# Mutating a nanobody against a Nocardia DUF4440 protein

Target, a DUF4440 domain-containing protein from Nocardia: MPDTWSDPLDPVTEIEKAHALLATWLGSEAPRQIFDEFARTLHVAFTMVTIDGTTVDRAELLEGLPAARNSRPGLVIEISQARILVGTAELVVVRFLERHRLADAHTDRSVTAVLSVDEVRGFSWRALQETAVAD

Starting nanobody, numbered sequentially along the chain: EVQLVESGGGVVQPGGSLRLSCAASGSIPYPDLMAWYRQAPGKQRELVALIFSSGSTSSADSVKGRFTISRVNAKDTVYLQMNSLRPEDTALYYCYMDTLSFPLLYDYWGQGTLVTVSS

In silico complex, binder last:
């Protein structure tokens, strides 16, 4: 039974949107509005574990992002292999491949993430962990 | 403070080869991207080649097939093998390394090594 319109609460759409904002910030002289929009995707209690095993909270991430503005000019982030592992009324657990591409070079991260669900506001990023993918 | 030190520049005839090396004077935590840039007199600095810690590489169209970038992750060292050199490759060549480990970005630049290709 195909649905002929996009579901605005599709977690894959949210994953792609958040990473498009991040890629714009990292990859260009992006205006402040891009940073503000990215910050709004994050739950107030957001935490992540980076590829080097460091735990970072929302405040630490947002304090560091200004220095990373346009640090990778032309960066594209491509999301693939998205799988919903668990879906409830309150939470979605997803797994996906996050490819960072500069011209014809790339580096990959495997991500497991928890998105909080709000019936009115959509998704917010509650937690995530990245693992480097070796070639 | 960590400094990047380039070596291997010099004067070479067209068609010749040079190998540039760049090493960090200290330890750089988890360098993800290493690259070579160049700047010819009167021109803007341009990317020559880059390499991720994964080993994935990209080169500018003007040097594809002639220049090869490589790295040794354990030594925080990056190389540029330059073959079939042309006068238009004459430039100051800069080494670049960065980390992108949230929340912090650290980037490092070398002071440059001069390559002159004279006819």
């Amino acid at each position: 039974m195909p649905d002929t319109w996009s579901d605005p609460l599709d977690p894959v759409t949210e994953i792609e949107k958040a990473h498009a904002l991040l890629a714009t910030w990292l990859g260009s002289e992006a205006p402040r509005q891009i940073f503000d929009e990215f910050a709004r995707t994050l739950h107030v209690a957001f935490t992540m574990v980076t590829i080097d095993g460091t735990t970072v909270d929302r405040a630490e991430l947002l304090e560091g992002l200004p220095a990373a503005r346009n640090s990778r000019p032309g960066l594209v982030i491509e999301i693939s292999q998205a799988r919903i592992l668990v879906g409830t009324a309150e939470l979605v657990v997803v797994r996906f491949l996050e490819r960072h591409r500069l011209a014809d070079a790339h580096t990959d991260r495997s991500v497991t993430a928890v998105l909080s669900v709000d019936e009115v506001r959509g998704f917010s990023w509650r937690a995530l962990q990245e693992t480097a993918v070796a070639d | 403070e960590v400094q990047l030190v380039e070596s291997g520049g010099g004067v070479v005839q067209p068609g010749g080869s040079l190998r540039l090396s760049c090493a960090a004077s200290g330890s750089i935590p988890y360098p993800d991207l290493m690259a070579w840039y160049r700047q010819a007199p009167g021109k803007q600095r341009e990317l020559v080649a880059l390499i991720f810690s994964s080993g994935s590489t990209s080169s500018a169209d003007s040097v594809k097939g002639r220049f090869t970038i490589s790295r040794v992750n354990a030594k925080d060292t990056v190389y540029l093998q330059m073959n079939s050199l042309r006068p238009e490759d004459t430039a100051l060549y800069y080494c670049y390394m960065d980390t992108l480990s949230f929340p912090l970005l650290y980037d490092y630049w070398g002071q440059g090594t001069l390559v002159t290709v004279s006819s």

Every structure and every effect on binding described here is computed, not measured.

Step 1. F52N+F102M is predicted to bind far worse than the starting design, which remains the running best. Binder F52 lies against target L102, A105, H106 and T107, while binder F102 meets target L22, L61 and L65. The variant cannot be placed reliably, perhaps because it gives up aromatic rings on separate patches at once.

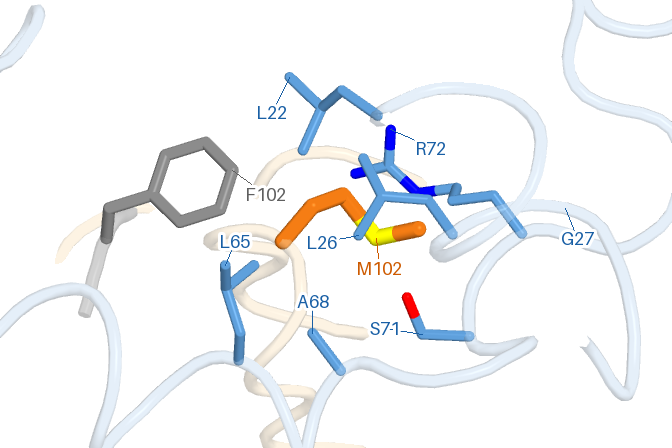
F102M (old side chain gray, new orange, target residues blue) near target L22, L26 and L65, with the variant overlaid on the earlier pose. The close-ups each come from a single predicted structure, whose polar contacts are dashed; some don't hold up in repeat predictions, and the text doesn't count them.

Step 2. With F52R+S54N+S58K, predicted binding is again much worse. Besides replacing the F52 ring with a charge, this alters binder S54, which hydrogen-bonds to the backbone of target H106, and S58, which touches target D104. No dependable pose emerges, so the responsible mutation is unclear.

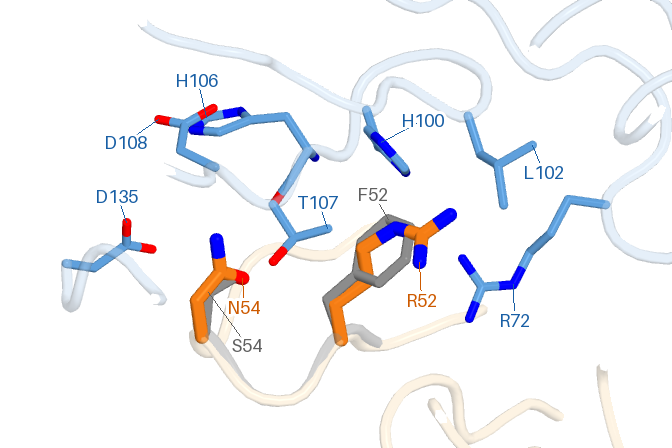
F52R and S54N near target L102, H106 and T107, with the variant overlaid on the earlier pose.

Step 3. S56N+L100F is predicted to bind worse and is dropped. Binder N56 keeps the serine's contacts and adds hydrogen bonds to target H106 and D135. Binder F100 extends beyond target R72 to L26 and H100, and its backbone bonds to R109. However, binder F102 leaves target L61 and L65, and binder P103 leaves target E60. The gains apparently fail to offset this rearrangement of CDR3.

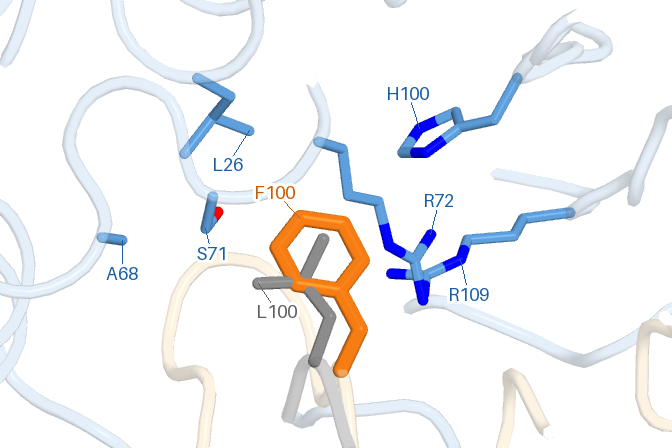
L100F among target L26, R72, H100 and R109.

Step 4. S54N+L100R is predicted to bind better and becomes the running best. Binder N54 preserves the hydrogen bond to the target H106 backbone and also reaches D135. Position 100 moves from target R72 to I51, while binder F102 trades target L61 and L65 for L26, L75 and H100. The longer polar residue at 54 or the reseated loop could each explain the gain.

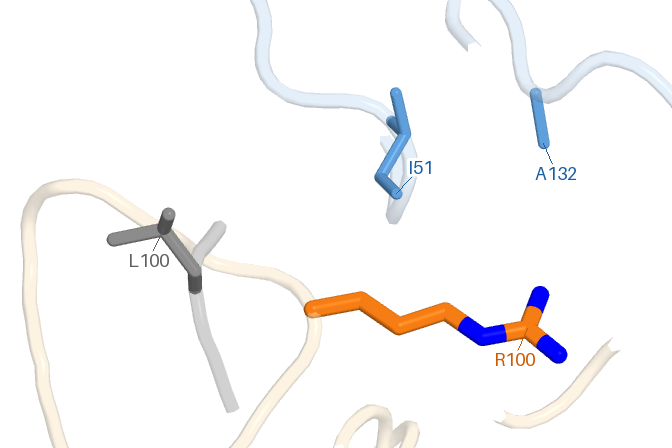
L100R near target I51 and A132, with the old binder overlaid on the new pose.

Step 5. D32G+L33R+L50N yields a variant predicted to bind far worse, with no trustworthy pose. In the running best, binder D32 forms a salt bridge with target R72, L33 touches R72 and L102, and L50 also covers L102. Removing the acid and adding an arginine probably repels R72, while target L102 loses nonpolar partners.

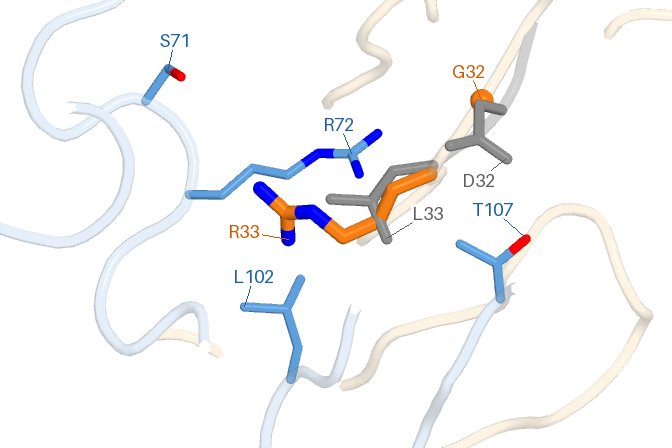
L33R and D32G near target R72, L102 and T107, with the variant overlaid on the earlier pose.

Step 6. D32N+L105R is also predicted to bind much worse. Asparagine keeps the shape of binder D32 but lacks the charge for its salt bridge with target R72, and arginine replaces a leucine resting against target S71. The pose is uncertain, though both mutations plausibly make the binder too positive for this area.

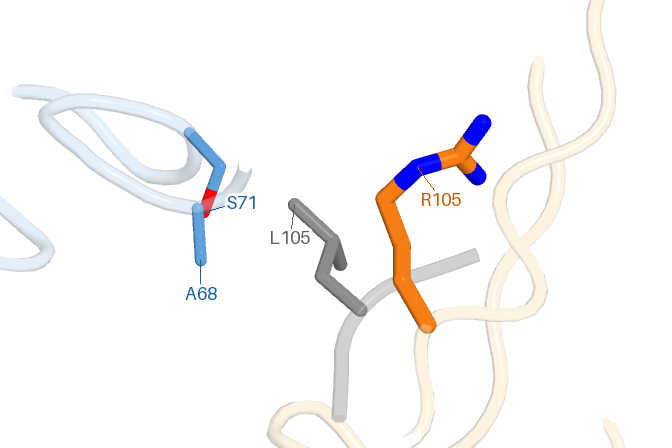
L105R beside target A68 and S71.

Step 7. For L33F+S56G, the prediction is far worse binding. Binder L33 sits against target R72 and L102, and S56 touches A105 and bonds to the H106 backbone. With no reliable placement, crowding by the ring and a looser CDR2 remain only possible causes.

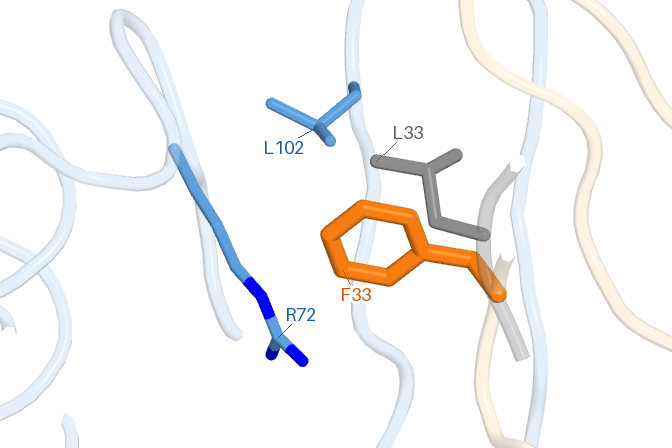
L33F beside target R72 and L102.

Step 8. L50I+D98S+R100I is predicted to bind far worse. The isoleucines retain their positions' contacts, binder I50 with target L102 (now also A105) and I100 with I51. At binder position 98, however, the salt bridge to target R72 becomes a neutral hydrogen bond, a likely cost. Binder N54, S101 and F102 also lose target D135, D52 and L26, respectively.

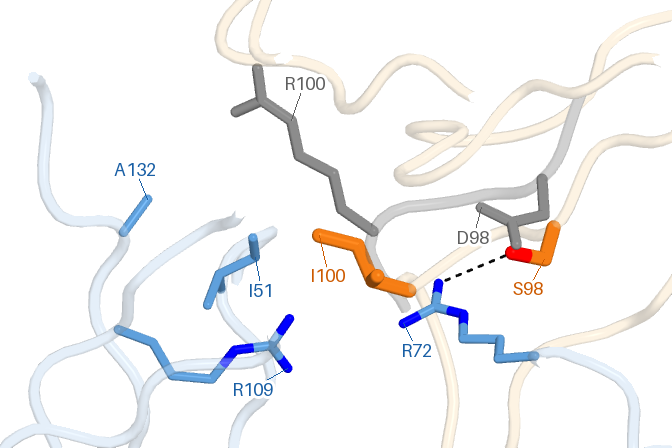
R100I and D98S with target I51, R72 and R109.

Step 9. N54G+P103G+L104F leaves the nanobody predicted to bind worse. Glycine at 54 loses the bond to target H106 and only grazes D135. Binder P103 had rested on target L61 and L65, and L104 on V56, but neither replacement finds a lasting partner. Binder F102 also leaves target L26, L75 and H100. A new hydrogen bond from binder S58 to target D104 seems too little compensation.

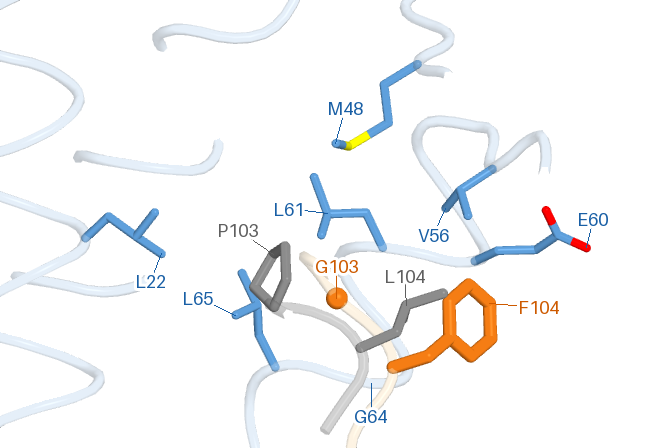
L104F and P103G near target M48, V56, L61 and L65.

Step 10. Predicted binding is far worse with L33F+Y96G. Binder F33 still meets target R72 and L102, and glycine removes a marginal contact between binder Y96 and target S71. Elsewhere, binder D32 and K64 lose their salt bridges to target R72 and D104, despite new framework contacts around target S71 and P73. The larger ring or the space left by tyrosine may shift how the nanobody sits.

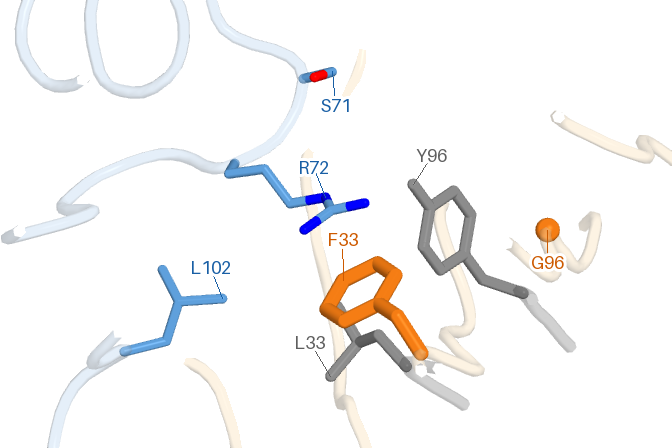
L33F and Y96G near target S71, R72 and L102.

Step 11. T99F+P103Y is predicted to bind much worse. Binder T99 only brushed target R72, and F99 makes no persistent contact. Binder Y103 exchanges target L65 for L22 and L26 while keeping L61. Meanwhile, binder R100 leaves target I51 and approaches R72, and binder S101 loses its bond to target D52. Repulsion between the arginines may outweigh the tyrosine's packing.

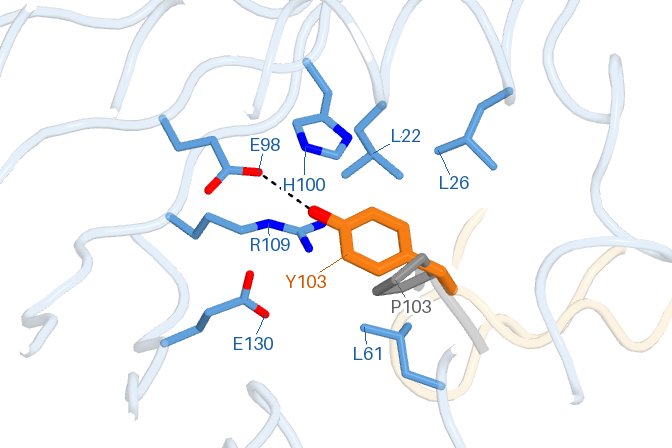
P103Y among target L22, L26 and L61.

Step 12. S58Y+R100L is likewise predicted to bind far worse. Binder L100 touches target I51 just as arginine did. Binder Y58 contacts target A103 instead of D104, the salt bridge from binder K64 to D104 disappears, and binder F102 loses target L75. The bulky tyrosine is the likelier cause, since it may disturb the fit around D104.

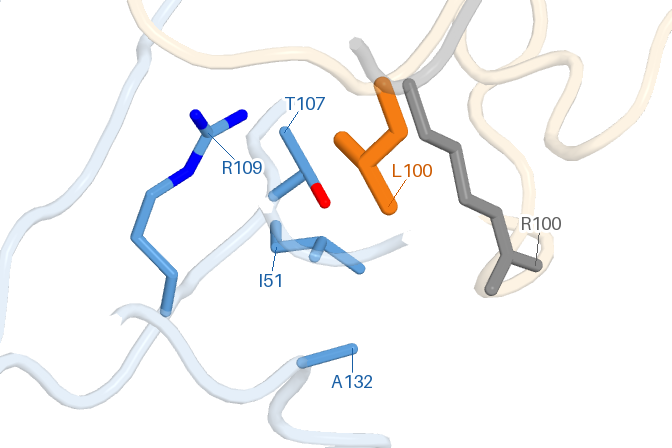
R100L near target I51, T107 and R109.

Step 13. The S56Q+D98N variant is predicted to bind far worse and has no settled pose. It lengthens the small binder residue beside target A105 and H106 and neutralizes an acid paired with target R72. The latter echoes step 8, although neither step isolates position 98.

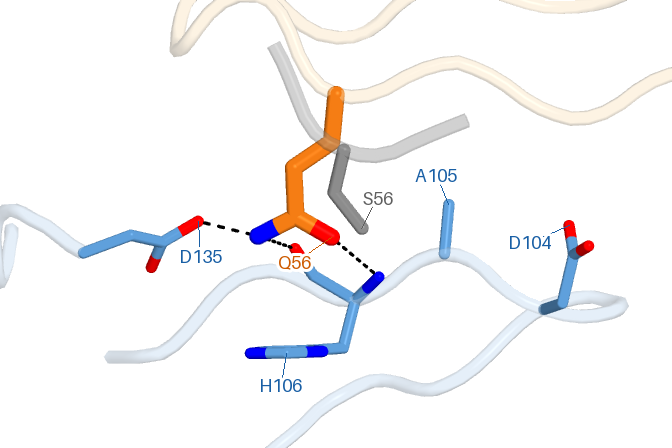
S56Q beside target D104, A105 and H106.

Step 14. L33I+N54F+S56R also brings much worse predicted binding. It reshapes the binder leucine next to target R72 and L102 and enlarges both CDR2 residues that bond to the target H106 backbone. No reliable complex is obtained, possibly because such large side chains cannot fit that close to the backbone.

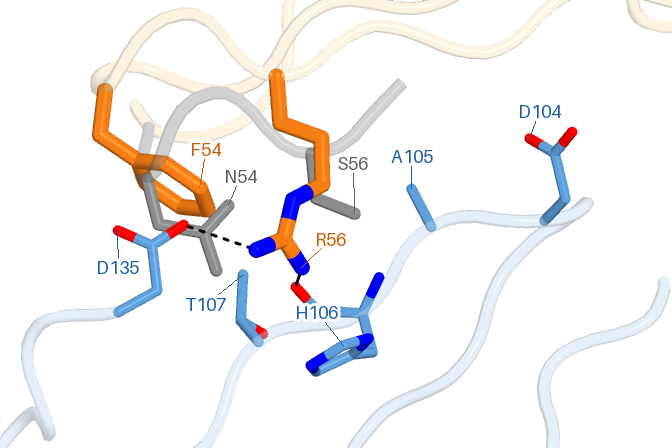
N54F and S56R near target A105, H106 and D135.

Step 15. R100G+Y106K is predicted to bind better, and both mutations join S54N in the running best. Position 100 gives up target I51, and its backbone bonds to target R109. Binder S101 switches its hydrogen bond from target D52 to T50, and binder P103 gains target T50 and V56. Neither residue at binder position 106 holds a steady contact, so any contribution there is unexplained. Glycine may let the loop settle more comfortably.

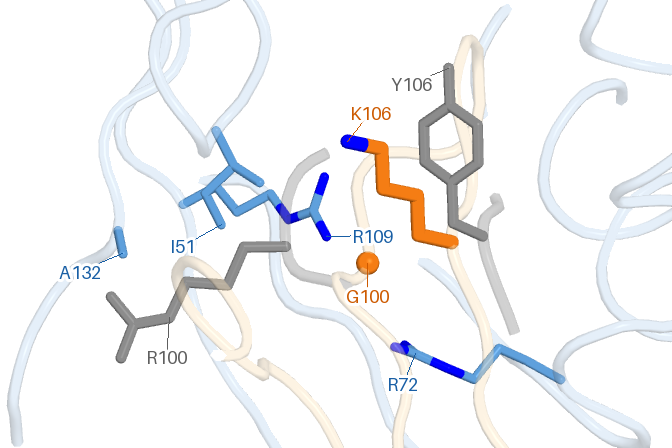
R100G and Y106K, with target I51, R72 and R109.

Step 16. G100L+P103G+L104F is predicted to bind better still and becomes the running best. The pose shifts. Binder L100 keeps the backbone bond to target R109 and adds packing against L26, R72 and H100. Binder G103 makes only faint contacts, but F104 takes over target M48, V56 and L61 from the proline, leaving T54. Binder D32 turns from target R72 to T107 and R109. The same mutations at 103 and 104 appeared in the worse variant of step 9, so their value seems to depend on the surrounding sequence.

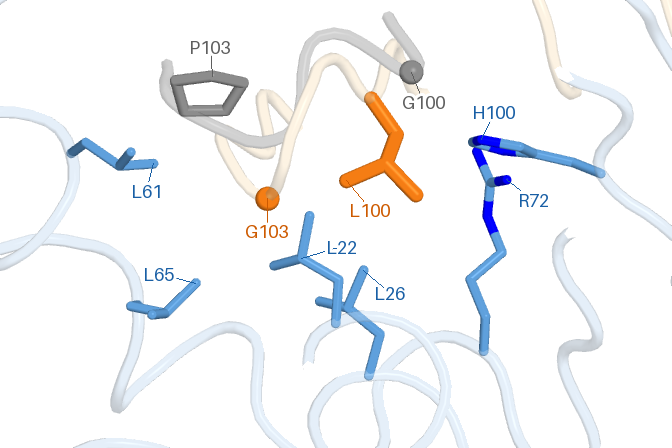
P103G and G100L near target L22, L26, L61 and R72, with the old binder overlaid on the new pose.

This last design is the best overall, predicted to bind far better than the start, with a confidently modelled interface. It carries S54N+P103G+L104F+Y106K, with position 100 back to leucine.

Final sequence: EVQLVESGGGVVQPGGSLRLSCAASGSIPYPDLMAWYRQAPGKQRELVALIFSNGSTSSADSVKGRFTISRVNAKDTVYLQMNSLRPEDTALYYCYMDTLSFGFLKDYWGQGTLVTVSS

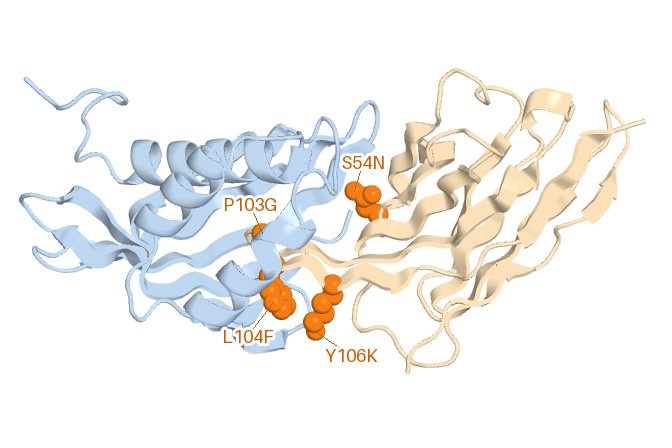
The final complex, with the target pale blue, the binder pale orange and side chains that differ from the start as orange spheres.

For this target, the predictions favor a CDR3 that covers a broad hydrophobic surface. In the final model, binder F102 nestles among target H19, L22, F38, L42, F46, M48, W125 and L128, flanked by binder L100 and F104. Glycine at 103 may give these residues room. Binder S101 adds hydrogen bonds to target E130 and the I51 backbone.

On the other patch, around target L102 to T107, the predictions favor an aromatic at binder position 52, leucines at 33 and 50, and compact polar residues at 54, 56 and 58. Complementary charges complete the interface: binder D98 and D32 pair with target R72 and R109, and binder K64 and K106 with target D104 and D52.

The predictions argue against removing those binder acids, replacing F52, putting bulky residues at 33, 54, 56 or 58, or bringing positive charge near target R72. Because every step combines mutations, these preferences are inferences, and CDR3 mutations in particular are best judged together.